Biochemist: The target is the 50S ribosomal protein L7ae-like protein from Bacillota.

Target sequence: MAVHENKVIGLKQTVKAIKQNRAKLVYVAEDANSSLTGPVVEICNKKEIDVEYVKTSRELGLLNGISVCAAVVCILK

Starting antibody Fv, numbered sequentially along each chain, heavy (HC) and light (LC): VH: QVQLVQSGAEVKKPGSSVKVSCKASGGNAFELKLSWVRQAPGQGLEYLGWILAVFGKAKYNEKFKGRVTITADKSTSTAYMELSSLRSEDTAVYYCARLPRGPGPKDGGYYWGQGTMVTVSS VL: DVVMTQSPLSLPVTLGQPASISCRSSQSVVNSDGYNYLYWFQQRPGQSPRRLIYKASNRDSGVPDRFSGSGSGTDFTLKISRVEAEDVGVYYCMQDLQDPATFGQGTKLEIK

Co-folded model of the target and the binder:
């Protein structure tokens, strides 16, 4: 069930999951502030974690069942 | 190592439906966005829609409103595109493809399936 | 839908000479991140398409450096500095900023 998979939402929780080697892949909103999302993408590349881009943070929030924008969502192993 | 392997060619009558499969193997191939594109004989490429299996979410080109359904089966790592109410104009090769918006996967590969010829004739 | 218009539609080229293909979009394909969401594909006879260029000017891994992309906004160009026999096929531009993604009509490159 795709919408019920283990995930964390937001920059802080995503970075934590990556550092704990719990991250399977990371979704990043393209319209989010690149000074905030750029470091997340860098650590993903370094750790060879797949990054998929979504056009807007509104869409990424909606895909995850929340009423607010989401800049980053991390799918857990 | 990432592969997209499609089901075989089909011949269909007008008004019927076709369901093309696309088995995704290797890496996160099934979890990443998977797109469907078609090409009528001697014609250009036309986008049908996409699926994000992780979110259970598909979006469609409105041109095909109500005729196209894109689904995925996690247990077999297989995506499906079903086109209903077939017309002769739907005769085409149907592709599943990874169409990343930036650099490709680590291996540098761009993953188009081999294509599935669907012929609609009376 | 964003209309992508390619020119020329047929491009006979002498082996070893340069080739240039134009692509114009009906709307800007520049995103808020400053990038042009414009892509170039090559389809050799009997094969699935292969991406050559992403985000207007970036070559994919394994694409020869004789291919280059340029342009911004609504006007884009794919250049081949010296055409080789293996370059025969149809070239497509695609925008992926506005839903649905849309392709140009294709440019058929042939060796004359």
């Amino acid at each position: 069930m795709a919408v019920h998979e283990n995930k964390v939402i937001g920059l802080k929780q995503t970075v934590k999951a990556i550092k704990q080697n719990r991250a399977k892949l990371v979704y990043v909103a393209e319209d989010a502030n690149s000074s905030l999302t750029g470091p997340v993408v860098e650590i993903c590349n370094k750790k060879e974690i797949d990054v998929e881009y979504v056009k807007t943070s509104r869409e990424l929030g909606l895909l995850n069942g929340i009423s607010v924008c989401a800049a980053v969502v991390c799918i857990l192993k | 190592q990432v592969q997209l392997v499609q089901s075989g060619a089909e011949v269909k009558k007008p008004g019927s439906s076709v369901k093309v499969s696309c088995k995704a193997s290797g890496g996160n191939a099934f979890e990443l966005k998977l797109s469907w594109v078609r090409q009528a004989p001697g014609q250009g490429l036309e986008y049908l829609g996409w699926i994000l299996a992780v979110f259970g979410k598909a979006k469609y080109n409105e041109k095909f409103k109500g005729r196209v359904t894109i689904t995925a089966d996690k247990s077999t790592s297989t995506a499906y595109m079903e086109l209903s109410s077939l017309r002769s104009e739907d005769t085409a090769v149907y592709y599943c493809a990874r169409l990343p918006r930036g650099p490709g996967p680590k291996d540098g590969g761009y993953y188009w399936g081999q294509g599935t010829m669907v012929t609609v004739s009376s | 839908d964003v209309v992508m218009t390619q020119s020329p539609l047929s491009l006979p080229v002498t082996l070893g000479q340069p080739a240039s293909i134009s692509c114009r979009s009906s709307q800007s394909v520049v995103n808020s991140d400053g990038y042009n969401y414009l892509y170039w594909f090559q389809q050799r006879p009997g094969q699935s398409p292969r991406r050559l260029i992403y985000k207007a000017s970036n070559r994919d891994s394994g694409v020869p450096d004789r291919f280059s992309g340029s342009g911004s906004g609504t006007d884009f160009t794919l250049k081949i500095s010296r055409v080789e026999a293996e370059d025969v096929g149809v070239y497509y531009c695609m925008q992926d900023l506005q839903d649905p993604a849309t392709f140009g009509q294709g440019t058929k490159l042939e060796i004359k």

All structures and binding outcomes here are computed, with none measured experimentally.

True or false: the HC K59R variant and the starting design bind about equally?

Structural biologist: True, by prediction. Lysine and arginine at this CDR-H2 position both form a salt bridge with target E59, so either positive side chain seems to serve. The starting design remains the current lead.

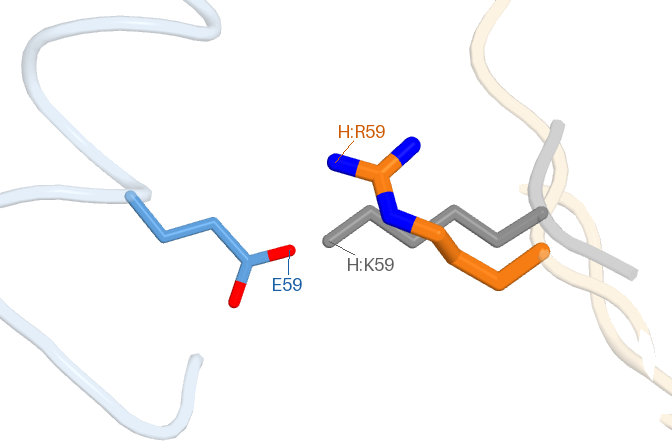
HC K59R beside target E59, with the old side chain gray, the new one orange and target residues blue. Dashes in these pictures mark polar contacts in a single prediction; the text counts only contacts that most of the models share.

Biochemist: If we swap in HC L32R, does the binder hold on any differently?

Structural biologist: Yes, it is predicted to hold on better. The CDR-H1 leucine rests against target D50 and E52 without balancing their negative charges. Arginine forms salt bridges with both, touches target L25 and hydrogen-bonds to the target V51 backbone. Charge pairing probably explains the gain, and this becomes the current lead.

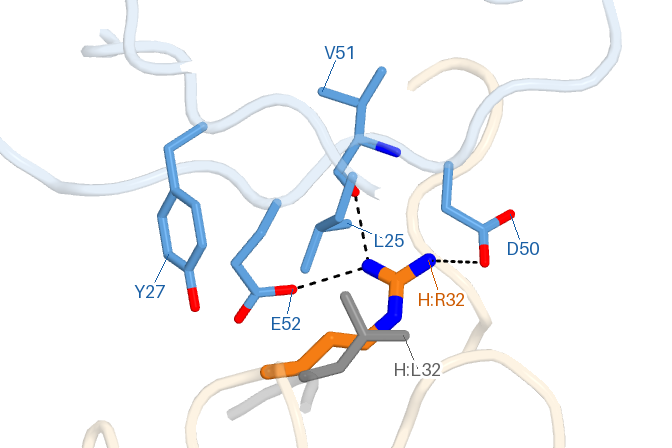
HC L32R with target L25, Y27, D50, V51 and E52.

Biochemist: How would binding shift with HC R98K?

Structural biologist: It is not expected to shift. Lysine preserves the salt bridge from this CDR-H3 position to target E52, while a few contacts elsewhere come and go. The current lead keeps arginine.

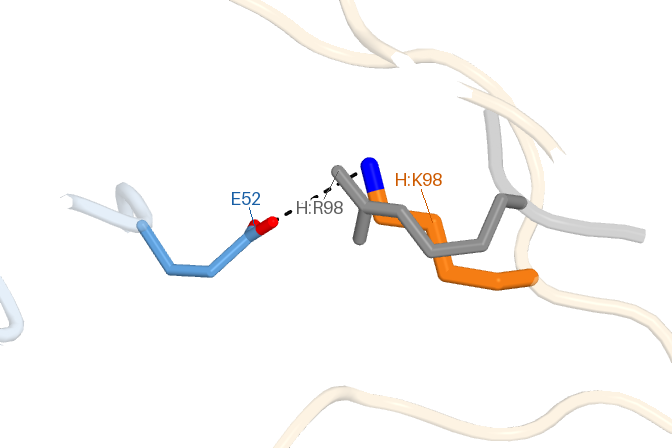
HC R98K beside target E52.

Biochemist: Suppose I claim that HC E31Y/K33L with LC L97I binds about as well as the current lead. True or false?

Structural biologist: False; predicted binding is worse. In CDR-H1, tyrosine reaches target E5 and I75 but gives up the salt bridge to target K24, while HC L33 retains the backbone hydrogen bond to target E52. In CDR-L3, isoleucine loses a backbone hydrogen bond to target K55. Those lost polar contacts may matter, but no single swap can be blamed, and none is kept.

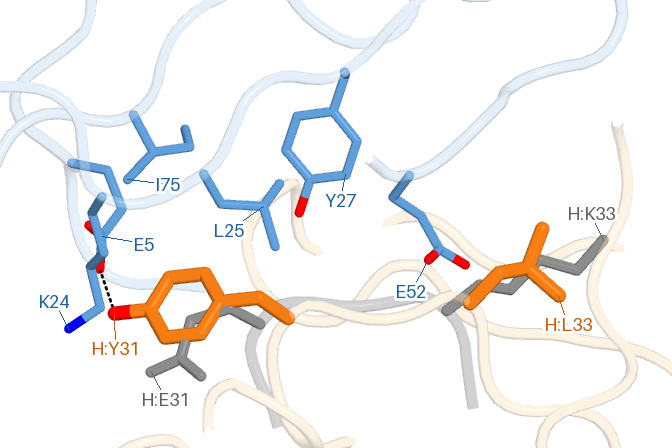
HC E31Y/K33L with target E5, K24, Y27, E52 and I75.

Biochemist: Does HC E31D change the binder's hold?

Structural biologist: Yes, the modelled hold weakens. Aspartate keeps the salt bridge to target K24 and the backbone hydrogen bond to target Y27, but no longer lies snugly against that lysine. Glutamate's extra carbon apparently supplies useful contact, and it stays.

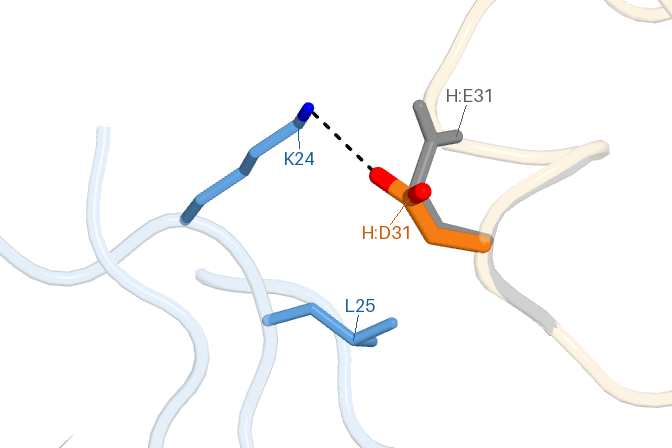
HC E31D with target K24 and L25.

Biochemist: How would binding shift if the binder took on HC F55I?

Structural biologist: It is predicted to weaken sharply. This CDR-H2 phenylalanine nestles among target Y27, L63, N64, V73 and I75, a mostly hydrophobic patch. Isoleucine reaches only the first two, and the binder shifts on the target. A smaller, branched side chain probably cannot fill the ring's space, so phenylalanine remains.

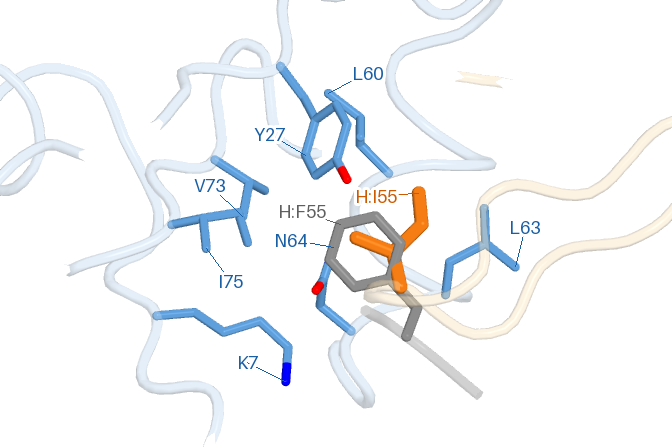
HC F55I with target Y27, L63, N64, V73 and I75.

Biochemist: True or false: HC V54F binds about as well as the current lead?

Structural biologist: False; it is computed to bind worse. The CDR-H2 valine touches target Y27 and I75, whereas phenylalanine touches only the latter. Nearby HC L52 also loses target Y27 and L63, suggesting that the bulk unsettles the loop's fit. Valine is retained.

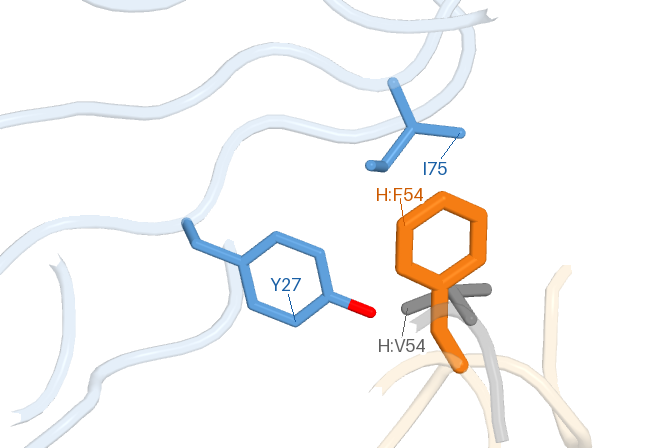
HC V54F with target Y27 and I75.

Biochemist: If we swap in HC K33N, is the hold any different?

Structural biologist: Yes, it is predicted to be far weaker, so lysine stays. Both residues make a backbone hydrogen bond from CDR-H1 to target E52. Elsewhere, HC R101 and K106 lose packing against target E30 and E48, respectively. The lysine may help position CDR-H3, but its own target contact does not explain so large a drop.

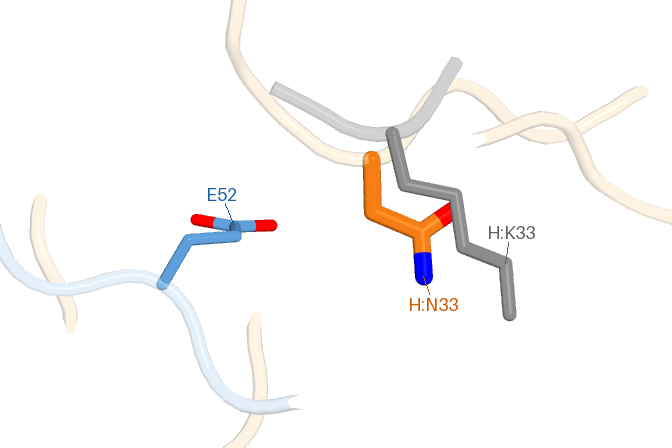
HC K33N beside target E52.

Biochemist: What would HC F55W do to binding?

Structural biologist: It would be expected to weaken it. Tryptophan, like isoleucine, keeps target Y27 and L63 but loses target N64, V73 and I75. With both a larger and a smaller hydrophobic residue falling short, the patch seems to suit phenylalanine's particular shape. The current lead stands.

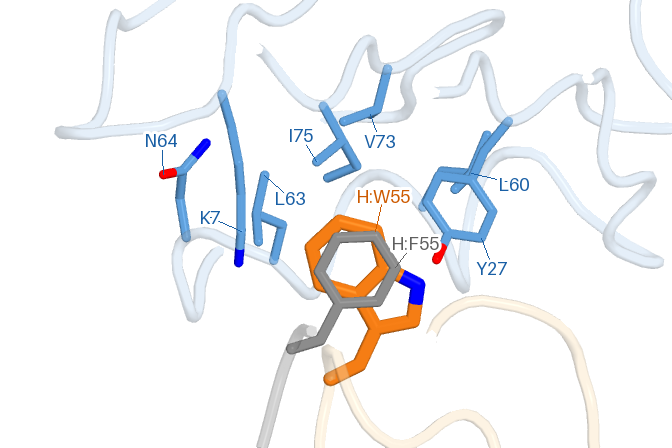
HC F55W with target Y27, L63, N64, V73 and I75.

Biochemist: The HC G104V variant and the current lead bind about equally: true or false?

Structural biologist: False; modelled binding is worse, and glycine is kept. Neither residue touches the target consistently, so direct contacts offer no explanation. Glycine may allow a CDR-H3 shape that valine resists. With valine, HC R32 and K33 lose hydrogen bonds to the target, and HC D107 approaches the similarly charged target D50.

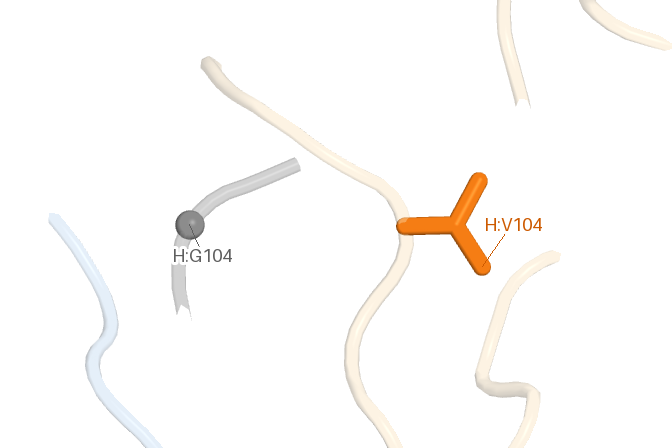
HC G104V, with the old binder overlaid on the new pose and no target residue near enough to draw.

Biochemist: If we bring in HC R98H/R101L with LC Y37L, does the binder hold on differently?

Structural biologist: Yes, the predicted hold improves. HC R101 pairs with target E30 but sits near the positive target K55; leucine instead lays CDR-H3 against target Y53, V54 and K55. HC H98 gives up the salt bridge to target E52, and LC L37, in CDR-L1, loses the hydrogen bond to target E30. Added packing and less repulsion may outweigh those losses, though the swaps' effects cannot be separated. All three enter the current lead.

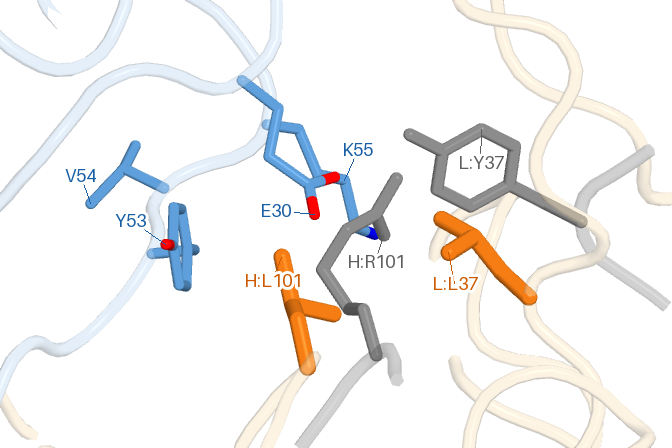
HC R101L and LC Y37L with target E30, Y53, V54 and K55.

Biochemist: How would binding shift with HC L52Y?

Structural biologist: It is expected to strengthen. Tyrosine keeps this CDR-H2 position's contacts with target Y27 and L63 and adds target V54. Its broad ring plausibly covers more of that hydrophobic surface. This swap is carried forward too.

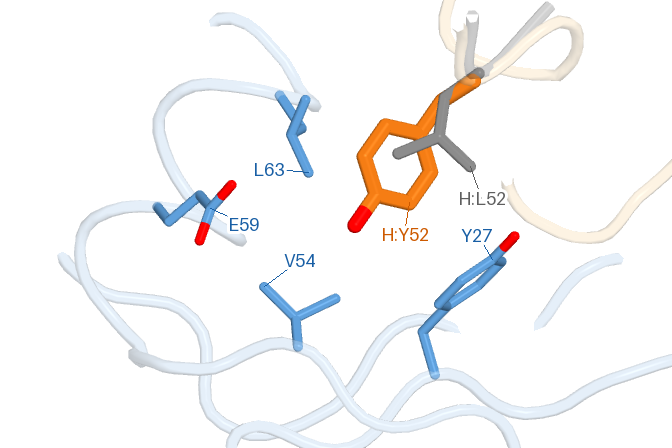
HC L52Y with target Y27, V54, E59 and L63.

Biochemist: True or false: HC L101I roughly matches the current lead?

Structural biologist: True, as modelled. Both isomers sit against target E30, Y53, V54 and K55, so this CDR-H3 position appears to tolerate either branching pattern. Leucine stays.

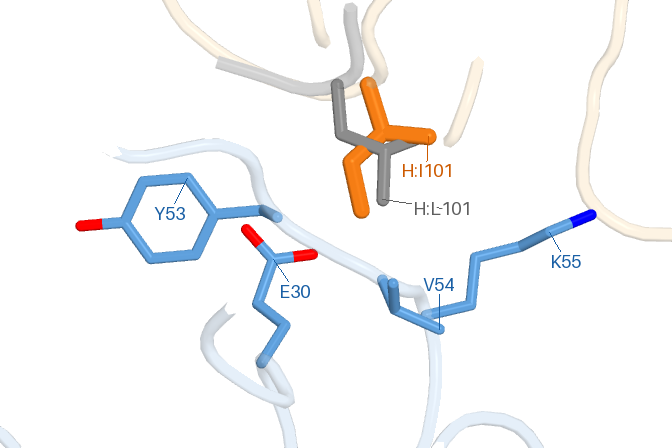
HC L101I with target E30, Y53, V54 and K55.

Biochemist: Does swapping in LC N31S alter the hold?

Structural biologist: Not really, according to the prediction. The CDR-L1 asparagine only grazes target E30, and serine makes no lasting contact, so there is probably little to lose. The current lead is unchanged.

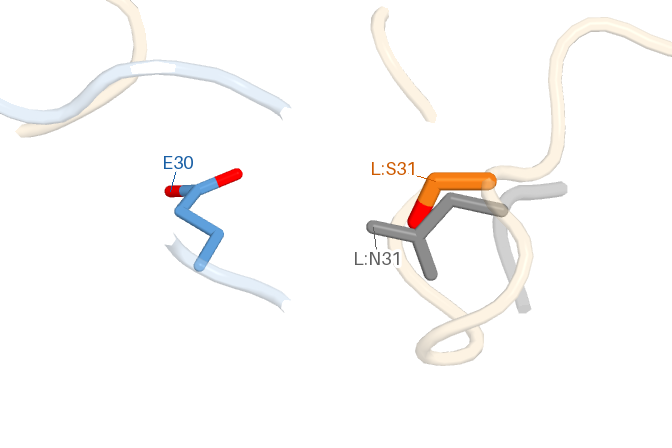
LC N31S near target E30.

Biochemist: How would binding respond to LC D96E?

Structural biologist: It is predicted to stay about level. Glutamate keeps the backbone hydrogen bond from CDR-L3 to target K55 but loses the salt bridge. A backbone hydrogen bond gained between LC L97 and that lysine may compensate. Aspartate remains.

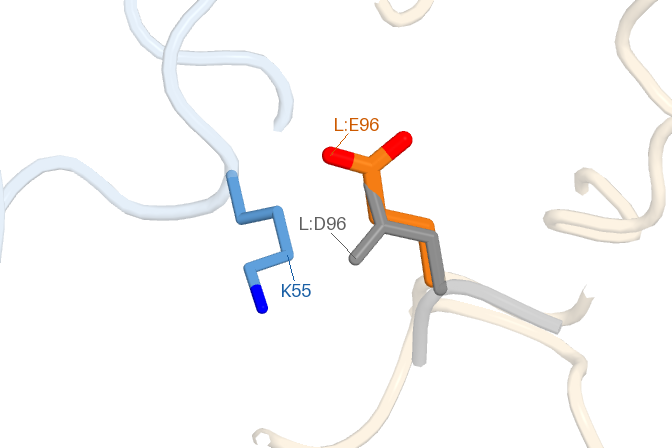
LC D96E beside target K55.

Biochemist: Which design comes out best overall?

Structural biologist: The one carrying HC L32R/L52Y/R98H/R101L and LC Y37L. It is predicted to bind far better than the start, and its interface is modelled with confidence.

Its sequence: VH: QVQLVQSGAEVKKPGSSVKVSCKASGGNAFERKLSWVRQAPGQGLEYLGWIYAVFGKAKYNEKFKGRVTITADKSTSTAYMELSSLRSEDTAVYYCAHLPLGPGPKDGGYYWGQGTMVTVSS VL: DVVMTQSPLSLPVTLGQPASISCRSSQSVVNSDGYNLLYWFQQRPGQSPRRLIYKASNRDSGVPDRFSGSGSGTDFTLKISRVEAEDVGVYYCMQDLQDPATFGQGTKLEIK

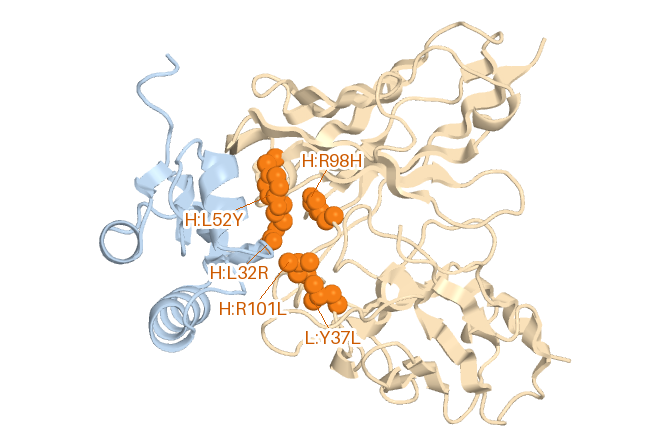
The whole final complex, with the target pale blue, the binder pale orange and side chains that differ from the start as orange spheres.

Biochemist: So what does this target want from a binder?

Structural biologist: The predictions favor a closely fitted hydrophobic CDR-H2 over target Y27, L63 and I75: tyrosine at HC 52, a compact valine at HC 54 and phenylalanine at HC 55. In CDR-H1 they favor complementary charges with enough reach, HC R32 for target D50 and E52, and HC E31 for target K24. Leucine or isoleucine at HC 101 suits the surface from target Y53 to K55, at least alongside HC H98 and LC L37, while CDR-L3 aspartates pair with that lysine.

They argue against resizing HC F55, enlarging HC V54 or shortening HC E31. HC K33N and G104V are also best avoided, since even residues with little direct contact can matter to predicted binding.